# Shaping a minibinder against a peptidase M15A domain protein

The target is a peptidase M15A C-terminal domain-containing protein from Bacteroidales.

Target sequence: MKHFTIDEFTRSATARALHIDNTPPTRALVALELLAARVLDPLREWWGRPLRITSGYRSEALNRAVGGVASSQHLRGEAADLTAGSRADNARLFRYVAEELPFDQLIAEQTDACGPAWLHVSYRAGRLRRQVMER

Starting binder: QNFFEKIKEKLIKLANKLIEKLEKEEKNYKKENGKPYSYKIQRKALKLIKKILEAADIVDELYKKYKKYQ

A model of the two together, with the target as the first chain:
């Protein structure tokens, strides 16, 4: 993990406010390391500017508190939500991930004519569906 | 199932076995000592497991590219 820290994937204002322990277990730590090494570090290197992780690993309690689905890959440390800070830049990130990087799932979140508000990207060793969605 | 897919599956199975072993050791250490396993040792084990899983997926990607030219 070259451009990110585990803290960036685990910190949550909701977890702090509700006193939820969001410490990832070992399997989720392995998954986060993979996601960073295979997807987010290459993306950050290409982009050349900071990327903000807005959500990474979610414990079951945190996932419920933020309204996440029970099947969320965030529960396994396999997913991250990120932004470059603008819809236009997020659209450029989306295109680069879709074309150049490995992934299991890539979602353009809350997309309008200017682009997505943020991206959801996931990586699962041994199961890379390359599923692309827009919501 | 081709030879490269079998190698990928074996690497993933090895990584999962190592994760399970590490989790068991962490659980036993916590039970015996009342505190979590050393972060430094855990981090080294995680890096090894990560490299095994990377190799599995990289080999699979290269094989798929090779087949594309046949």

Every structure and binding outcome described here is a computed prediction, not a measurement.

## The target's Ala125 loop and Leu34 helix

What happens when binder Ile12, which grazes the target's Ala125 and Gly126 from helix 1, changes to Val?

Prediction: The candidate ranks lower, so the starting binder remains the working design. It cannot be placed reliably on the target, leaving no contacts to explain the result.

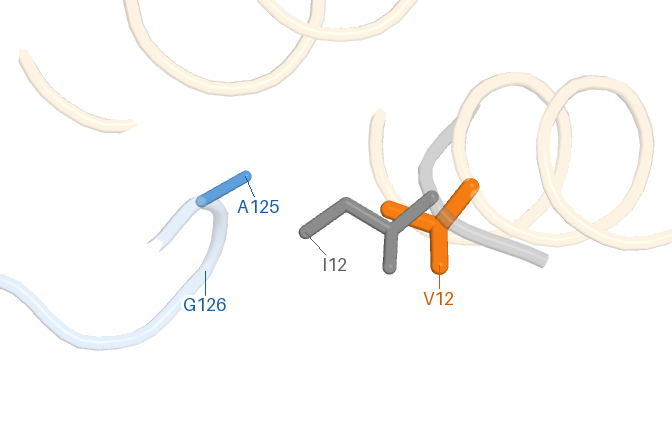
Ile12 to Val beside target Ala125 and Gly126, with the old side chain gray, the new one orange and target residues blue. These views use one predicted model apiece and draw its polar contacts as dashes; the text follows the consensus of the predictions, so the two can differ.

In binder helix 2, Lys50 rests against the target's Glu33 and Leu34. How does Lys50 to Val fare?

Prediction: The modelled interface improves greatly, and Val50 enters the working design. Valine touches the same residues, so the gain probably comes from covering Leu34 with a compact nonpolar group in place of a flexible, charged one.

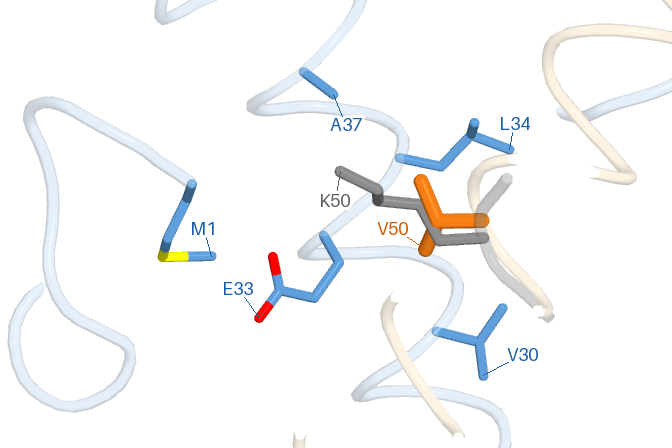
Lys50 to Val near target Val30, Glu33 and Leu34.

Binder Leu46 touches target Leu29, while Asn28 and Lys40 have no lasting partner. What follows from Asn28 to Glu, Lys40 to Glu and Leu46 to Ile together?

Prediction: This candidate ranks higher, and all three changes are kept. Ile46 reaches target Val30 and Glu33 as well as Leu29. That broader fit may be the reason, though no change is tested alone.

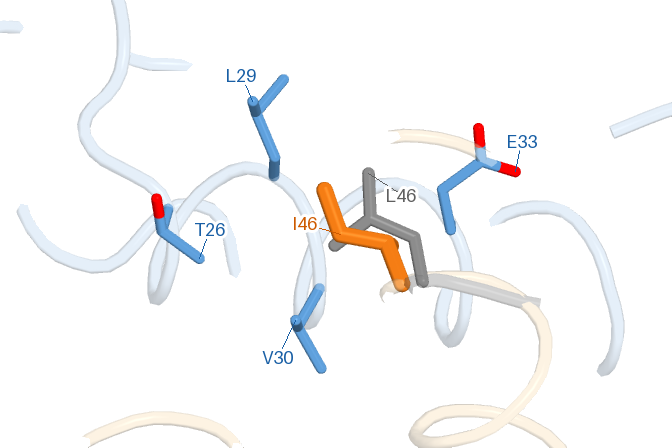
Leu46 to Ile among target Leu29, Val30 and Glu33.

Binder Val50 now meets target Val30, Glu33 and Leu34, Ile46 spans Leu29, Val30 and Glu33, and Glu28 has no regular partner. What about reverting Glu28 to Asn, Ile46 to Leu and Val50 to Lys?

Prediction: Binding is predicted to weaken sharply, so the working design stands. Leu46 loses target Glu33, and Lys50 loses target Val30. Given valine's earlier effect alone, the returning lysine probably explains much of the drop.

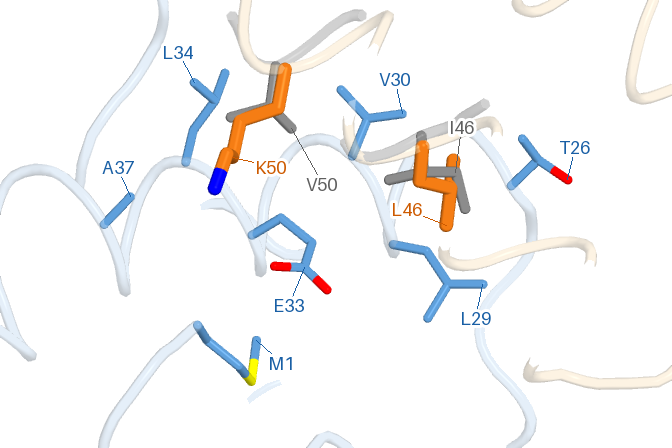
Val50 to Lys and Ile46 to Leu opposite target Leu29, Val30, Glu33 and Leu34.

Binder Leu53 lies against both Leu34 in the target's helix and Ala125 in its loop. What does Leu53 to Ile do?

Prediction: It ranks far lower and is dropped. Ile53 keeps Leu34 but loses Ala125. Isoleucine branches closer to the backbone than leucine, and that shape seems unable to span the gap.

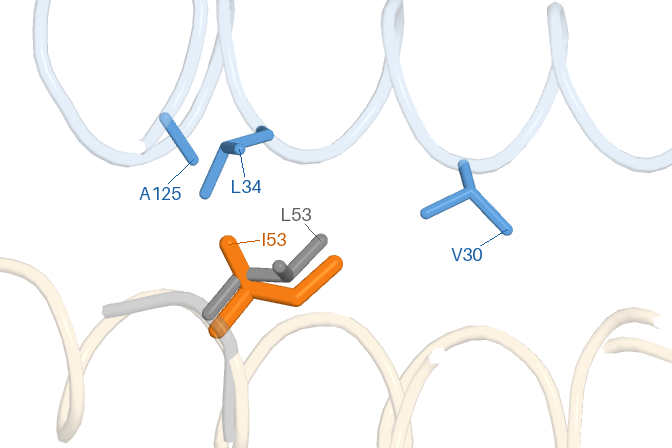
Leu53 to Ile with target Val30, Leu34 and Ala125.

## Around the target's Arg38 and Tyr123

Binder Asp57 touches target Ala125 and hydrogen-bonds to Tyr123 and the Gly126 backbone. Binder Glu61 forms a salt bridge with target Arg38, while Ile46 covers target Leu29, Val30 and Glu33. How do Ile46 to Leu, Asp57 to Ala and Glu61 to Lys perform?

Prediction: The trio underperforms in silico and is set aside. Leu46 retains only Leu29, Ala57 just brushes Arg38 and Tyr123, and Lys61 has no stable partner. Binder Val50 and Glu54 also lose target Leu34 and Arg38, respectively. Removing hydrogen bonds and placing a positive charge near arginine are both plausible costs.

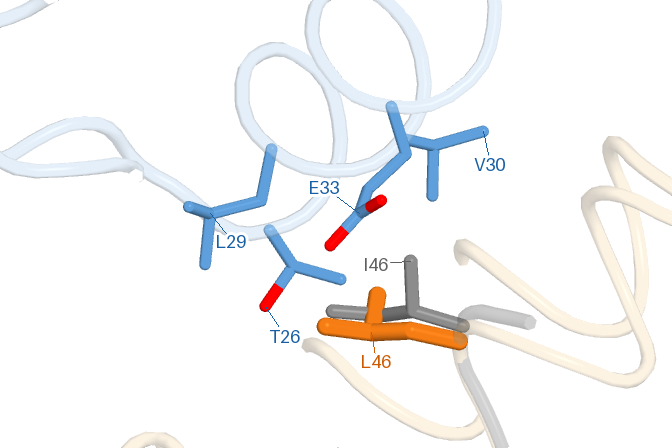
Ile46 to Leu beside target Leu29, Val30 and Glu33.

Binder Glu54 leans on target Arg38, which also pairs with Glu61. What if both are shortened, along with Ile46 on the target's Leu29 patch: Ile46 to Val, Glu54 to Asp and Glu61 to Asp?

Prediction: The modelled interface deteriorates, and nothing is kept. Asp54 takes over the salt bridge, but Asp61 disengages and Val46 misses target Glu33. Binder Leu53 loses target Leu34 and Ala125, and Asp57 its bond to target Tyr123. These losses apparently outweigh gains elsewhere, including a salt bridge from binder Arg43 to target Glu33.

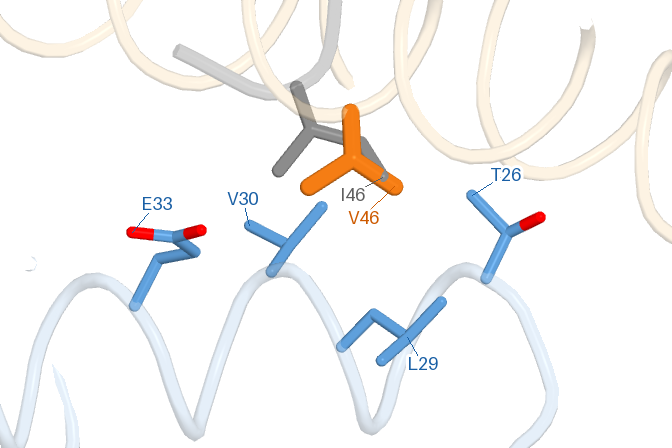
Ile46 to Val facing target Leu29, Val30 and Glu33.

Binder Glu23 touches target Thr26, Tyr39 touches target Ile6, and Asp57 bonds to target Tyr123 and Gly126. What comes of Glu23 to Tyr, Tyr39 to Phe and Asp57 to Tyr?

Prediction: The candidate ranks much lower and is discarded. No dependable binding arrangement emerges. A bulky ring may not fit where Asp57 sat, but any of the changes could be responsible.

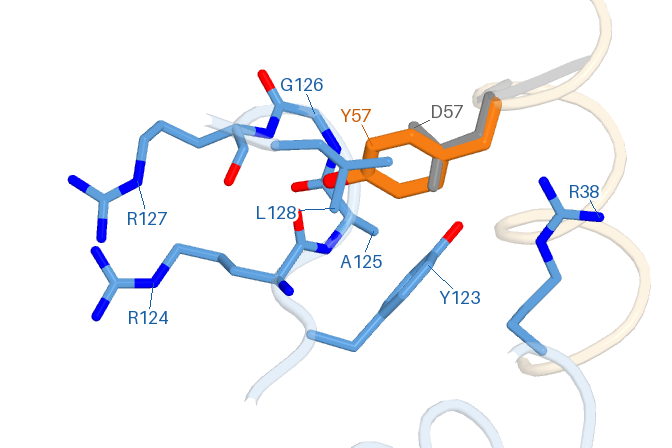
Asp57 to Tyr, overlaid on the earlier design's pose, near target Arg38, Tyr123 and Gly126.

## Binder helix 1 and its neighbours

Binder Glu20 skims target Arg27, Glu26 hydrogen-bonds to target Thr26, and Lys47 has no consistent partner. Where do Glu20 to Ile, Glu26 to Asp and Lys47 to Met lead?

Prediction: The ranking is essentially unchanged, and the working design stays. Ile20 still skims Arg27, Asp26 loses the hydrogen bond, and Met47 settles against target Glu33. The loss and gain may cancel.

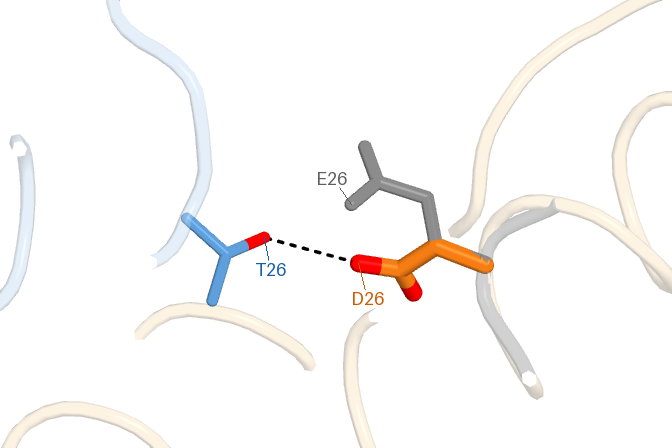
Glu26 to Asp next to target Thr26.

Binder Ile12 makes only glancing contact with target Ala125 and Gly126. What about Ile12 to Tyr?

Prediction: The change is predicted to strengthen binding and is adopted. Tyr12 lies against both residues and hydrogen-bonds to the Gly126 backbone. Its ring and hydroxyl likely supply a reach and polarity that isoleucine and valine lack.

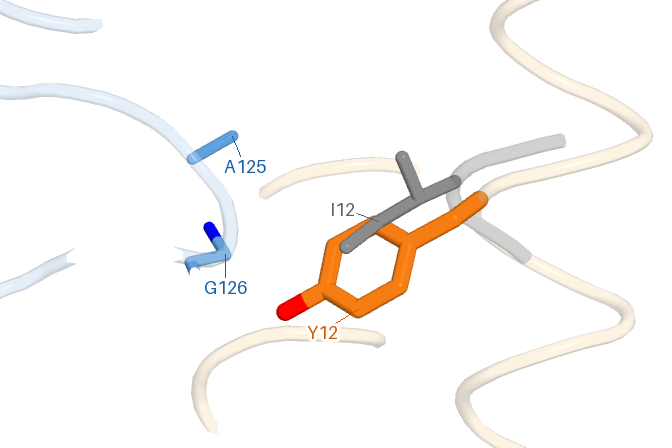
Ile12 to Tyr at target Ala125 and Gly126.

Binder Glu26 now hydrogen-bonds to both the side chain and backbone of target Thr26. What is the effect of Glu26 to Pro?

Prediction: It ranks lower, so Glu26 stays. Pro26 makes no lasting contact, and binder Tyr39 loses target Ile6, Leu29 and Glu33. Proline's side chain cannot form those bonds and may also distort the helix.

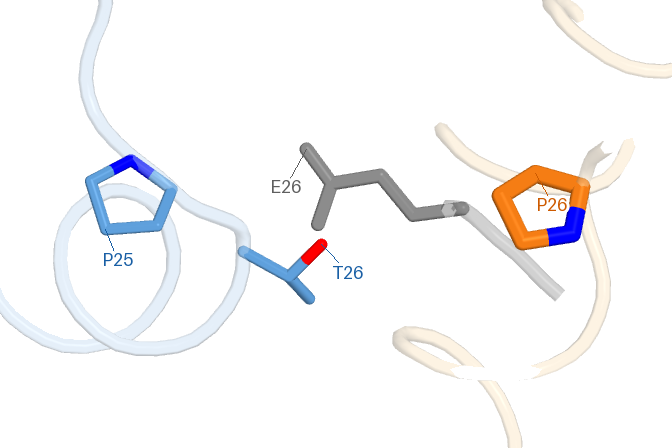
Glu26 to Pro near target Pro25 and Thr26.

Binder Leu53 bridges target Leu34 and Ala125, Glu54 meets target Arg38, and Asp57 bonds to target Tyr123 and Gly126. How do Leu53 to Ile, Glu54 to Met and Asp57 to Met compare?

Prediction: They underperform in silico and are not retained. Ile53 again misses Ala125, Met54 only grazes the target's helix, and Met57 rests on Arg38 without the loop bonds. Binder Tyr12 loses the loop too, suggesting that the grip on this whole region loosens.

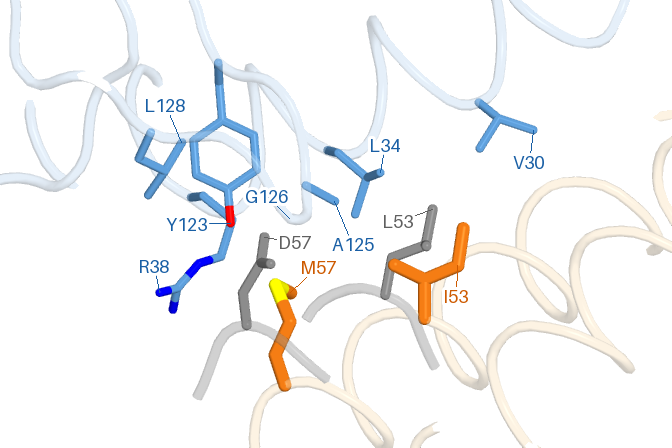
Asp57 to Met and Leu53 to Ile with target Leu34, Arg38, Tyr123 and Ala125.

## The binder's periphery and the target's Thr26 helix

Binder Lys44, in helix 2, has no persistent contact with the target. What does Lys44 to Pro bring?

Prediction: The candidate outperforms the working design in silico and replaces it. Pro44 has no partner either, but binder Glu26 now nestles against target Pro25 and Thr26, while Asn16 loses its hydrogen bond to target Arg27. Proline might adjust the helix's shape, though the contacts do not settle the cause.

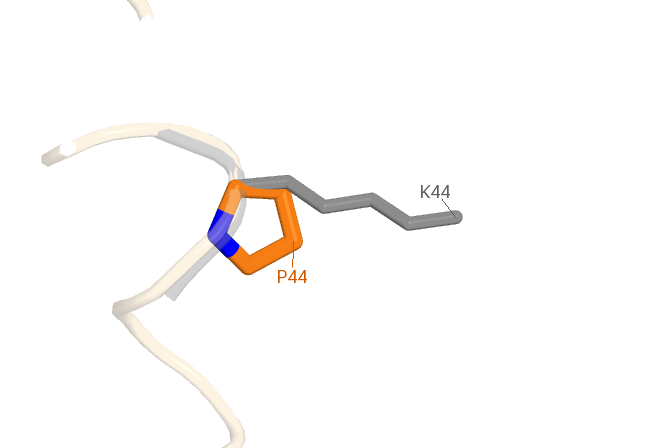
Lys44 to Pro, with no target residue near enough to draw.

With binder Glu26 against target Pro25 and hydrogen-bonded to Thr26, how does Glu26 to Asp do alone?

Prediction: Modelled binding weakens, and Glu26 is retained. Asp26 hardly reaches Thr26, and binder Pro36 loses target Thr23, although Asn16 regains its bond. Aspartate is probably too short, a cost that companion changes may have masked earlier.

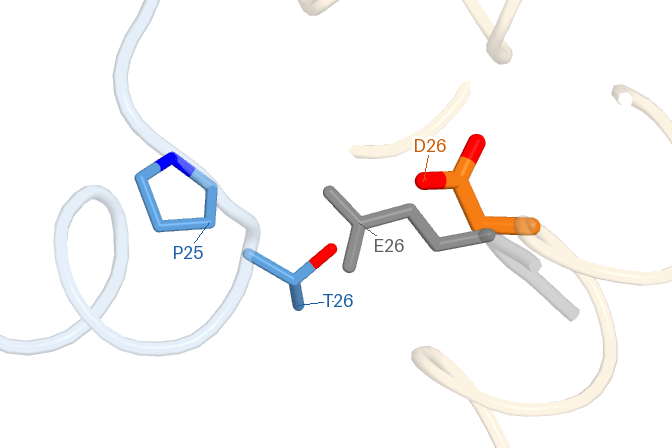
Glu26 to Asp beside target Pro25 and Thr26.

Binder Ile46 still sits against target Leu29, Val30 and Glu33. What happens with Ile46 to Tyr?

Prediction: The modelled interface deteriorates, so Ile46 remains. Tyr46 trades Glu33 for target Thr26. Despite new hydrogen bonds elsewhere, binder Glu26 loses target Pro25 and its Thr26 backbone bond, and Glu23 no longer rests against target Arg27. The ring may crowd this end of the interface.

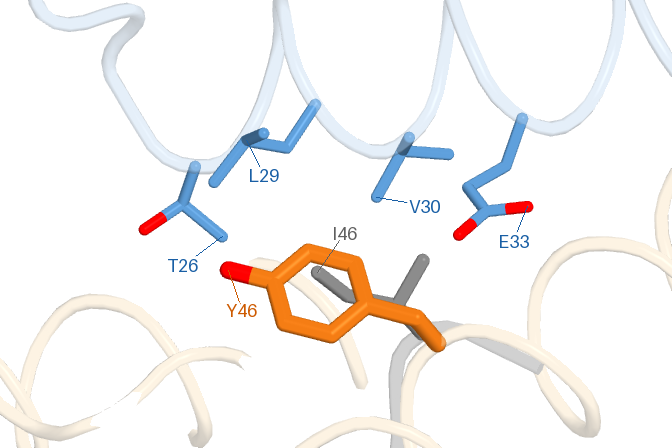
Ile46 to Tyr among target Thr26, Leu29, Val30 and Glu33.

And what of binder Glu26 to Tyr, at the contact with target Pro25 and Thr26?

Prediction: This ranks lower and is left behind. Tyr26 finds no stable partner, and binder Glu23, Pro36 and Tyr39 lose some packing, though Asn16 regains target Arg27. A rigid ring apparently cannot reproduce glutamate's hydrogen-bond geometry.

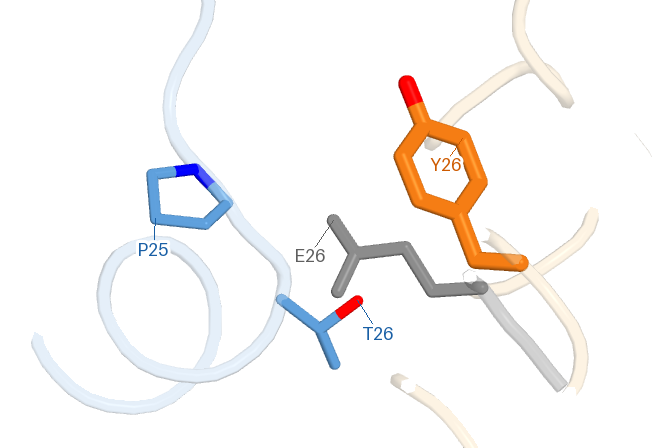
Glu26 to Tyr opposite target Pro25 and Thr26.

Binder Gln1 sits at the chain's tip without a regular target partner. Does Gln1 to Met matter?

Prediction: The candidate ranks about level, and Gln1 stays. Methionine also fails to engage the target, which probably explains the tie.

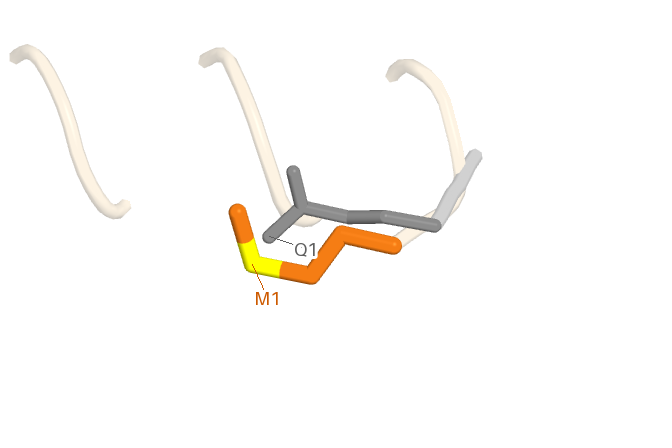
Gln1 to Met, with no target residue close enough to show.

## The whole interface

The best design ranks far higher than the start and has a confidently predicted interface. It carries Ile12 to Tyr, Asn28 to Glu, Lys40 to Glu, Lys44 to Pro, Leu46 to Ile and Lys50 to Val.

Final binder: QNFFEKIKEKLYKLANKLIEKLEKEEKEYKKENGKPYSYEIQRPAIKLIVKILEAADIVDELYKKYKKYQ

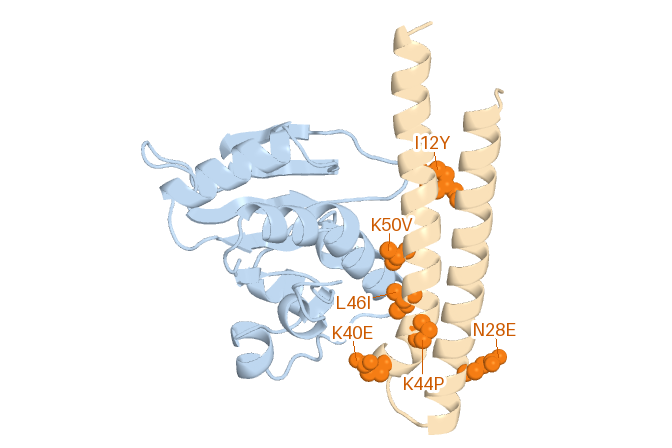
The final complex, with the target pale blue, the binder pale orange and side chains that differ from the start as orange spheres.

The predictions favor a closely fitted nonpolar core over the target's Leu29, Val30 and Leu34. The binder supplies it with compact Val50, Leu53 reaching across to target Ala125, and Ile46, supported by the untested Ile19 and Ile49.

Around that core, they favor polar side chains with enough reach: binder Tyr12 for the target's Gly126 backbone and Glu26 for target Thr26. Binder Asp57 near target Tyr123, and Glu54 and Glu61 near target Arg38, also look worth keeping, though they are only varied in combinations. Binder Pro44 helps in the models, apparently indirectly.

The single changes to avoid in the binder are lysine at 50, isoleucine at 53, valine at 12, tyrosine at 46, and aspartate, proline or tyrosine at 26. Against this target, the predictions reward side-chain length and branching as well as suitable chemistry.